A binder for this site on a metal-dependent transcriptional regulator from Bacillota faced a mixed chemical problem. The largely helical surface combined aliphatic and aromatic side chains, which favor burial, with charged and amide groups, which need polar partners once water is displaced. The starting design, a 79-residue minibinder, met it with its first two helices. All structures and effects described here were computed, with each design judged at its predicted interface, and none was measured.

Target sequence: MEENLTKSIEDYLEAIYIFELNNNSPVKSLTLAQFLNVSKPAVNKAMNRLINDGFIEKKYYGSISLTDSGREIGKSIYEKHCALKEFLLDLGVSEKTAEKECCLIEHVISDETFNKIKEFNIKKRTEK

Starting binder: SKEAAEKFEKFISEVSKAADEAGFSRVQKVIIMRSLDTAHQLGPERVSDEEMAELLRLIKEGDFEAFKELIERILKRLQ

This is the structural model for those sequences.
């Protein structure tokens, strides 16, 4: 049995990425903790790890921002999430099941599979 | 005040959980959280209990557009 530690790091980077897309202001670690439903100590520990790994930078007043490498990861996971969710919903999977399962699948699918799903989604949207 | 700020933090956490249960998209949830964070910065005591209850009710009902309209009116008042 394998632990999904990479998923936890990717979840943080994806969330920060989405926050940056919607506003250029750095996101506060407290806001991120609330968004992910994790404790303040848990988010602080994760932020320290992400800083050490070179994926985020500390900013002023408890806020953080992505580095270029952190942004690449966050963007990749977010794009996989969106493509997978669209695909699952089109298959008739319920909203709740699609959200839960795409959150798991997005961390493990290859770029090859992701690109095929994207192609299918585009074709489906333009048919009819 | 510190009490008002802590009360609003708890409110934001309640909204976050309700948004997950209602099935909002991640982009919608980020917009929700950003707007509430802005209200928290501008003056959480300036948001009434009635306004907080209505914001939460709209999230529980899944009504993103109504939530956006209400929070935008609140933010305009705060700014």
């Amino acid at each position: 049995m394998e632990e999904n530690l990479t998923k936890s790091i990717e979840d943080y980077l994806e969330a920060i990425y989405i926050f940056e897309l919607n506003n250029n202001s750095p996101v506060k670690s407290l806001t991120l903790a609330q968004f992910l439903n994790v404790s303040k100590p848990a988010v602080n520990k994760a932020m320290n790890r992400l800083i050490n790994d070179g994926f985020i930078e500390k900013k002023y007043y408890g806020s953080i921002s992505l580095t270029d490498s952190g942004r690449e990861i966050g963007k990749s996971i977010y794009e996989k999430h969106c493509a997978l969710k669209e695909f699952l919903l089109d298959l008739g999977v319920s909203e709740k099941t699609a959200e839960k399962e795409c959150c798991l699948i997005e961390h493990v699918i290859s770029d090859e599979t992701f690109n095929k799903i994207k192609e299918f989604n585009i074709k489906k949207r333009t048919e009819k | 005040s510190k009490e008002a700020a802590e009360k609003f933090e708890k409110f934001i956490s309640e909204v976050s959980k309700a948004a997950d249960e209602a099935g909002f998209s991640r982009v919608q949830k980020v917009i929700i959280m950003r707007s509430l964070d802005t209200a928290h910065q501008l003056g959480p005591e300036r948001v009434s209990d009635e306004e907080m209850a209505e914001l939460l009710r709209l999230i529980k009902e899944g009504d993103f557009e109504a939530f956006k309209e209400l929070i935008e009116r609140i933010l305009k008042r705060l700014q």

Each mutant was made from, and compared with, the current lead, initially the starting design. Replaced residues always belong to the binder.

## Mutant 1

There was reason to expect that lysine in place of Arg26, with glutamine in place of Arg34, strengthened binding. Lys26, on helix 2, kept arginine's salt bridges to target Glu14 and Glu106 and its packing against Glu14, Ile18 and His81. It lost target Cys103, while its backbone gained a hydrogen bond to Glu99. Binder Gln34 still lay against target Phe19 but gave up contact with Asn23 and hydrogen bonds to the target backbone. Binder Glu21 also gained a salt bridge to target Lys100. Neither replacement could be credited alone, and both were carried into the new lead.

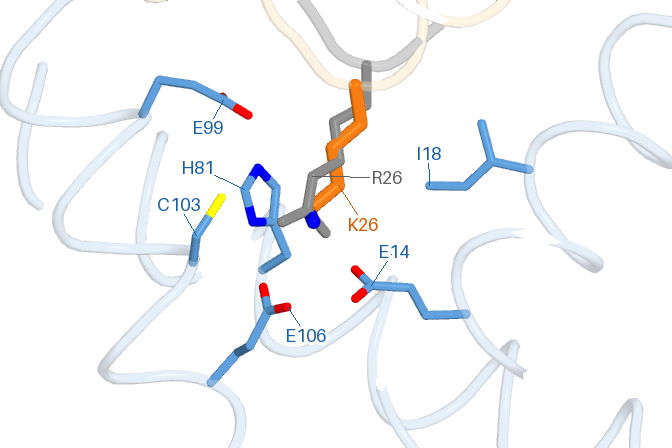
Lysine in place of Arg26 near target Glu14, Ile18, His81 and Glu106, with the old side chain gray, the new one orange and target residues blue. The close-ups each come from a single predicted structure, whose polar contacts are dashed; some don't hold up in repeat predictions, and the text doesn't count them.

## Mutant 2

For alanine in place of Lys29 and phenylalanine in place of Gln34, the prediction was much poorer binding. The mutant could not be placed reliably on the target. Lys29 had rested against target Phe35 and hydrogen-bonded to its backbone, which a methyl side chain cannot do. A bulky ring at position 34 may also have crowded target Phe19.

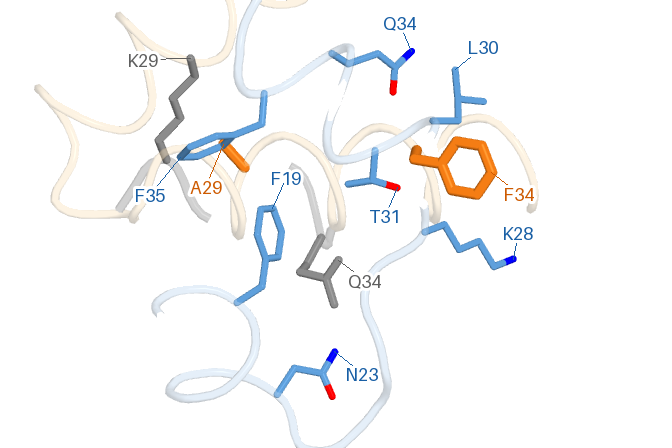
Alanine in place of Lys29 and phenylalanine in place of Gln34, laid onto the earlier pose near target Phe19 and Phe35.

## Mutant 3

With isoleucine in place of Ser25, predicted affinity fell. Both side chains, in the loop before helix 2, only grazed target Lys85 and Glu99, so the added hydrophobic bulk found no real partner. The salt bridge from binder Glu21 to target Lys100 disappeared, although this did not establish the cause.

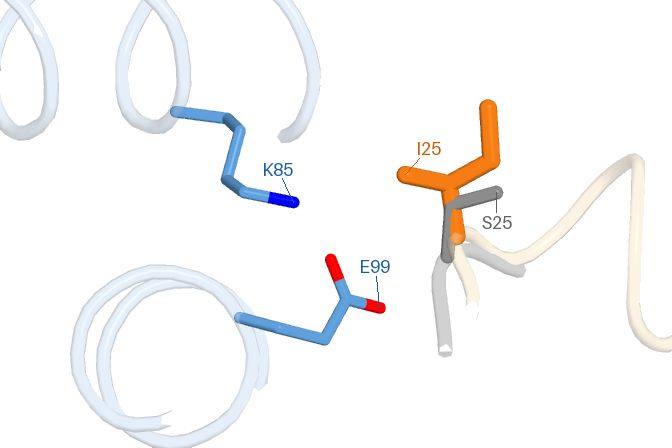
Isoleucine in place of Ser25, with target Lys85 and Glu99.

## Mutant 4

Asparagine in place of Lys26, with threonine in place of Val30, appeared in the model to compromise binding severely. No dependable bound arrangement emerged. Asparagine lacks the charge and reach that had paired Lys26 with target Glu14 and Glu106. Threonine resembles valine in shape but would bring a hydroxyl toward the nonpolar Ile18, Phe19 and Phe35 of the target. Either could have been responsible.

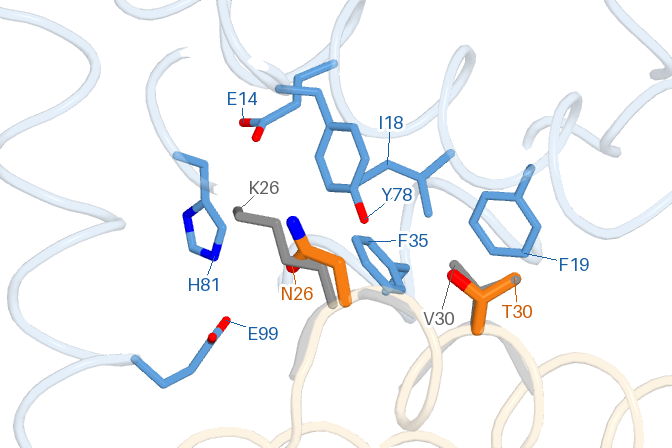
Asparagine in place of Lys26 and threonine in place of Val30, laid onto the earlier pose near target Glu14, Ile18, Phe19 and Phe35.

## Mutant 5

With lysine in place of Glu21, predicted engagement with the target remained about steady. Reversing this charge on helix 1 removed the salt bridge and backbone hydrogen bond to target Lys100, while the binder's backbone still bonded to target Lys96. The ion pair therefore seemed dispensable, and the lead was unchanged.

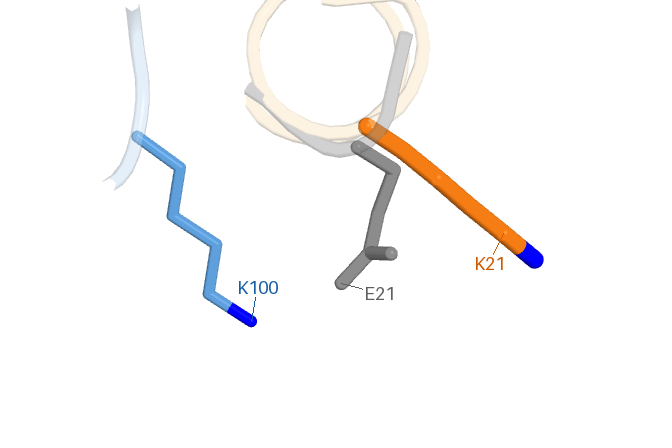
Lysine in place of Glu21, with target Lys100.

## Mutant 6

The binder received alanine in place of Asp37, and predicted binding was enhanced. Aspartate had hydrogen-bonded to target Thr31 in the starting design but only brushed it in the current lead, as did alanine. Binder Ser16 lost a hydrogen bond to the backbone of target Phe35, and Glu21 lost its salt bridge, so the contacts did not explain the gain. Alanine may have stabilized helix 2 or removed the cost of a poorly paired charge. This mutant became the lead.

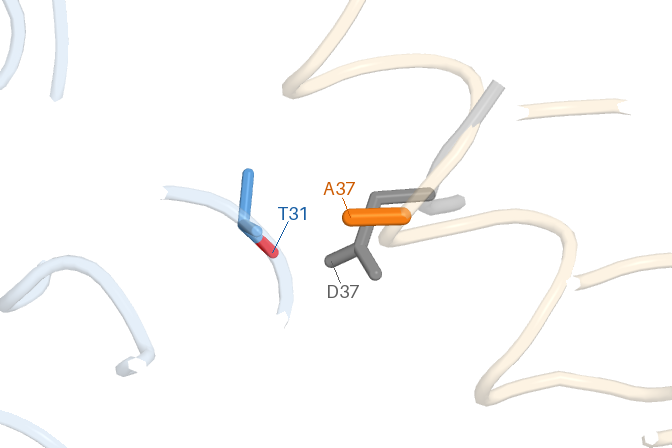
Alanine in place of Asp37, with target Thr31.

## Mutant 7

Methionine in place of Ile12 was expected to make binding neither stronger nor weaker. Both side chains lay against target Gln34 from helix 1, suggesting that branched and unbranched nonpolar groups served equally. Binder Ser16 regained its hydrogen bond to the backbone of target Phe35 without evident benefit, and methionine was not adopted.

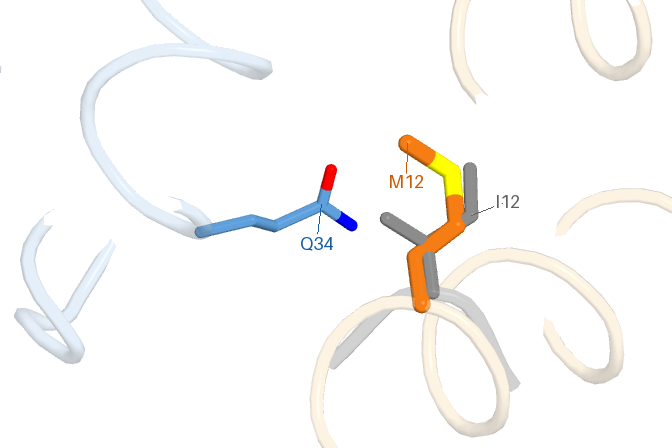
Methionine in place of Ile12, with target Gln34.

## Mutant 8

For arginine in place of Glu21 and alanine in place of Ser25, the modelled result was essentially unaffected binding. Position 21 still reached target Lys96 through its backbone, an interaction needing no particular side chain. Ala25, like serine, scarcely met target Lys85 and Glu99. Neither replacement was retained.

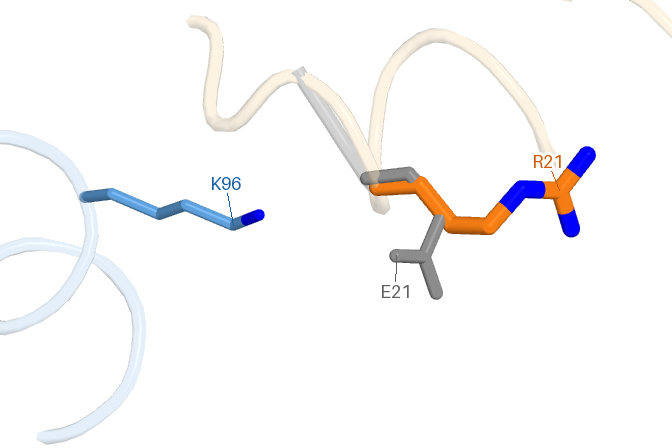
Arginine in place of Glu21, with target Lys96.

## Mutant 9

When isoleucine was put in place of Val30, predicted affinity fell sharply. Both residues nestled against target Ile18, Phe19 and Phe35, so the identity of the partners did not account for the drop. Isoleucine is larger by just one methylene group, which suggested that valine already filled the available space and that extra volume disturbed the fit.

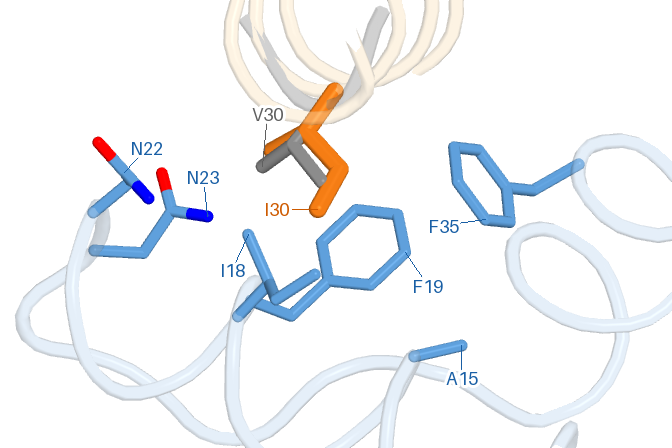
Isoleucine in place of Val30, among target Ile18, Phe19, Asn22 and Phe35.

## Mutant 10

Glutamate in place of Val30, with arginine in place of Met33, appeared in the calculations to undermine binding greatly. The position of the binder became uncertain. Val30 had occupied the target's nonpolar patch, and Met33, one helical turn along, had covered target Gln34 and Phe35. Burying charges there would probably be costly, although the two effects were not separated.

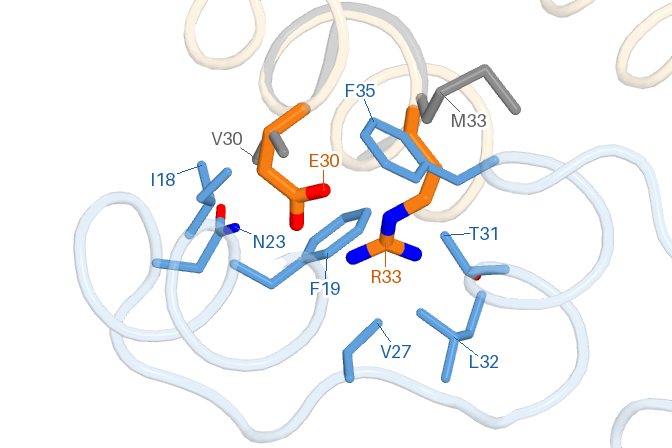
Glutamate in place of Val30 and arginine in place of Met33, laid onto the earlier pose near target Ile18, Phe19 and Phe35.

## Mutant 11

With tyrosine in place of Asp20 and glutamine in place of Met33, modelled engagement faded markedly. Tyr20, on helix 1, lost aspartate's hydrogen bond to target Asn37. Binder Ser16 also lost its bond to Asn37, and Lys29 its bond to the backbone of target Phe35. Gln33 kept methionine's partners and added contact with target Phe19 and a hydrogen bond to target Gln34, while binder Val30 reached target Asn22. These gains apparently did not offset the disrupted polar network, but neither replacement could be singled out.

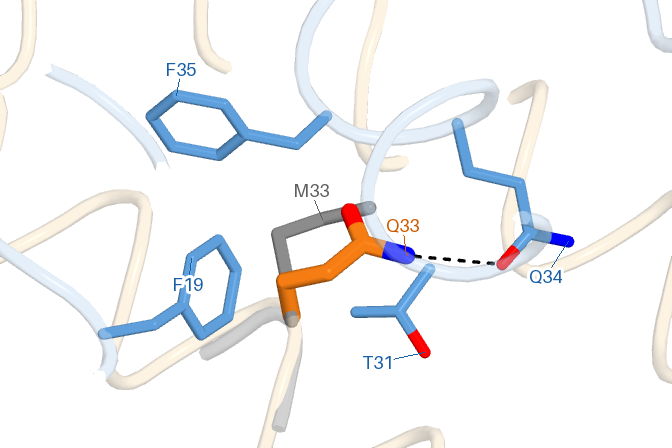
Glutamine in place of Met33, with target Phe19, Thr31, Gln34 and Phe35.

## Mutant 12

The binder was given asparagine in place of Ser25, with no net effect on predicted binding. Contact with target Lys85 and Glu99 stayed marginal, and the lead stood. Since serine, alanine and asparagine were all accommodated, the earlier penalty for isoleucine may have reflected how a bulky, β-branched residue sat in the loop.

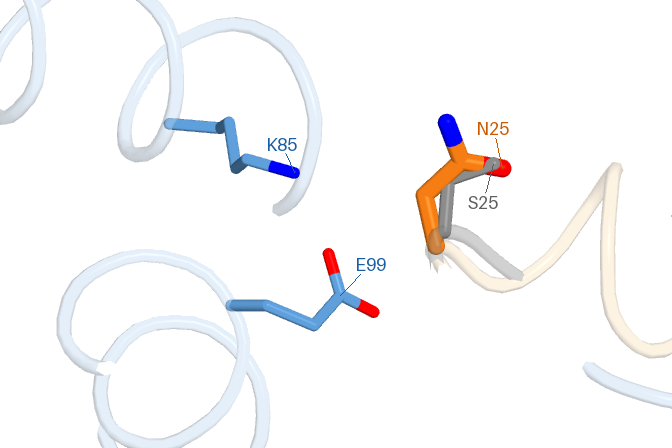
Asparagine in place of Ser25, with target Lys85 and Glu99.

## Mutant 13

There was reason to expect that glutamate in place of Gln34 left binding about as strong as before. In the current lead, glutamine lay against target Asn23. Glutamate kept that contact, added a hydrogen bond to it and touched target Phe19, while binder Val30 reached target Asn22. The cost of partly desolvating a carboxylate may have cancelled these gains, and glutamine was kept.

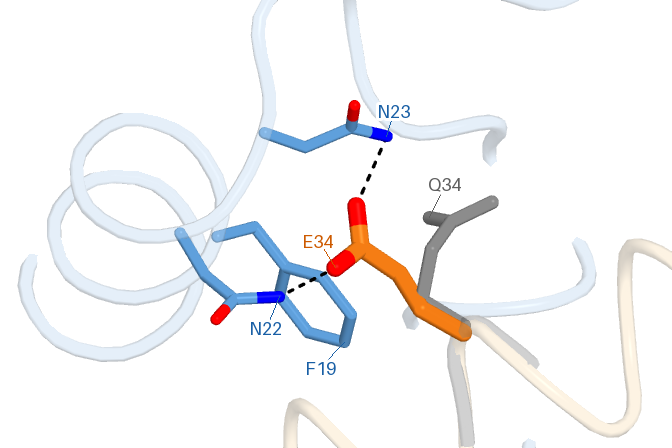
Glutamate in place of Gln34, with target Phe19, Asn22 and Asn23.

## Mutant 14

For isoleucine in place of Lys29 and alanine in place of Val30, the computed outcome was far poorer binding. Ile29 still lay against target Phe35 but could not hydrogen-bond to its backbone. Ala30 retained only target Phe19, losing Ile18 and Phe35, and new packing of binder Val27 against target Tyr78 did not compensate. An underfilled patch and the missing hydrogen bond were both plausible causes.

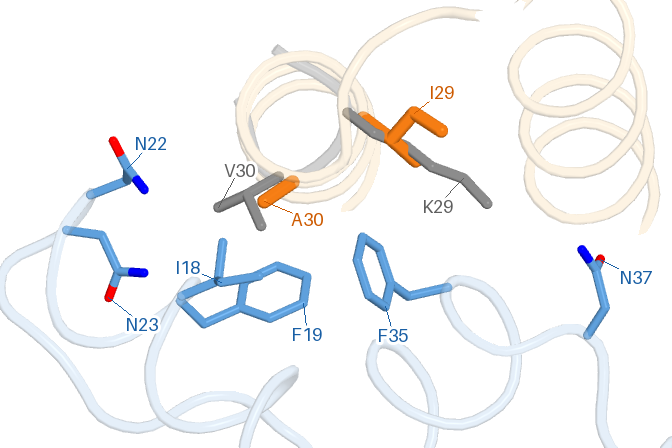
Isoleucine in place of Lys29 and alanine in place of Val30, near target Ile18, Phe19 and Phe35.

## Mutant 15

With tyrosine in place of Val27, predicted affinity held. Valine, early in helix 2, had only skimmed target Ile18, Asn22 and Tyr78. Tyrosine settled against Ile18, and binder Val30 gained contact with target Asn22. The position seemed to offer room for a ring but little reward, so valine was kept.

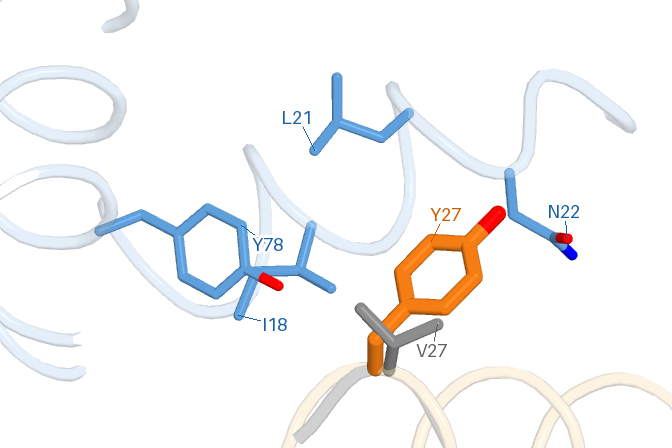
Tyrosine in place of Val27, with target Ile18, Leu21, Asn22 and Tyr78.

## Mutant 16

Lysine in place of Met52, with glutamate in place of Lys60, appeared neutral for modelled binding. Both positions lay on helix 3 and had no persistent contact with the target before or after, which probably explained the indifference to their charges. The lead was unchanged.

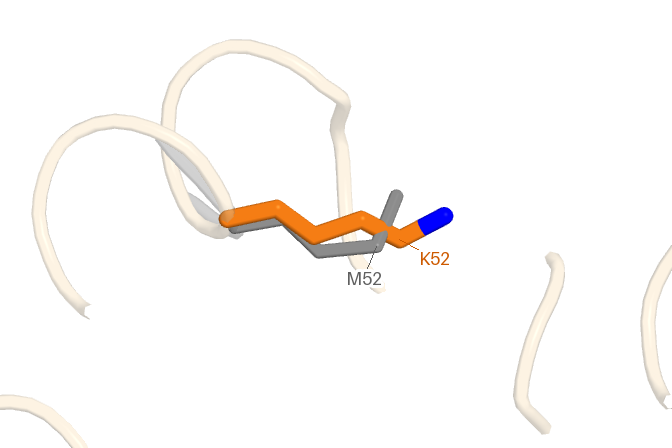
Lysine in place of Met52, with no target residue close enough to be drawn.

## Mutant 17

With glutamine in place of Glu21 and glutamate in place of Phe24, predicted engagement stayed much the same. The backbone at position 21 again bonded to target Lys96. Loop position 24 remained at the fringe of target Glu99, perhaps too loosely associated for the like charges to matter. Neither replacement was carried forward.

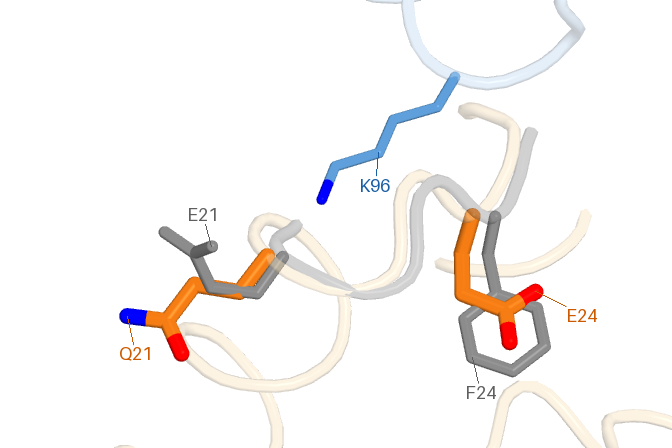
Glutamine in place of Glu21 and glutamate in place of Phe24, with target Lys96.

## Final design and preferences of the site

The best design was mutant 6, which carried lysine in place of Arg26, glutamine in place of Arg34 and alanine in place of Asp37. Its interface was modelled with confidence, and its predicted binding was far better than that of the starting design.

Final binder: SKEAAEKFEKFISEVSKAADEAGFSKVQKVIIMQSLATAHQLGPERVSDEEMAELLRLIKEGDFEAFKELIERILKRLQ

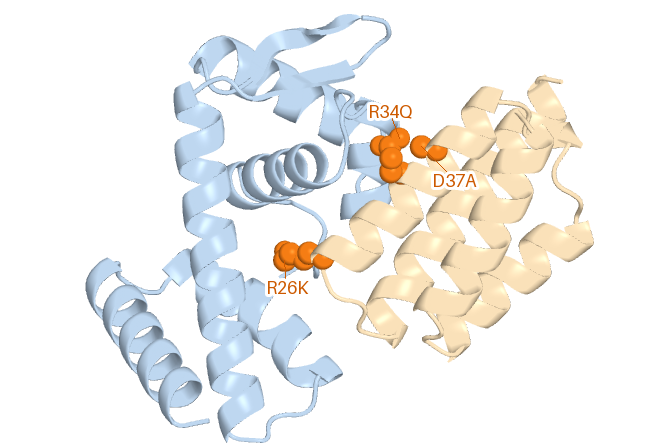
The whole final complex, with the target pale blue, the binder pale orange and side chains that differ from the start as orange spheres.

On helix 2, the predictions favored valine at position 30, fitted against target Ile18, Phe19 and Phe35. Every mutant altered there fared far worse, although only isoleucine was tested alone. They also favored a long cationic side chain at 26 for target Glu14 and Glu106, lysine at 29 for the backbone of target Phe35, and methionine at 33 over target Gln34 and Phe35. Evidence for these three came only from paired replacements. Glutamine or glutamate suited position 34, and alanine was preferred to aspartate at 37.

On helix 1, the favored design had isoleucine at 12, where methionine also served, and short polar residues, Ser16 and Asp20, bonding to target Asn37. Binder Glu9 paired with target Lys40, though neither it nor Ser16 was varied. Positions 21, 24, 27, 52 and 60 accepted the replacements tried without benefit. The predictions argued against isoleucine at loop position 25, against sacrificing the hydrogen bonds to target Phe35 and Asn37, and most consistently against changing the size or polarity of Val30.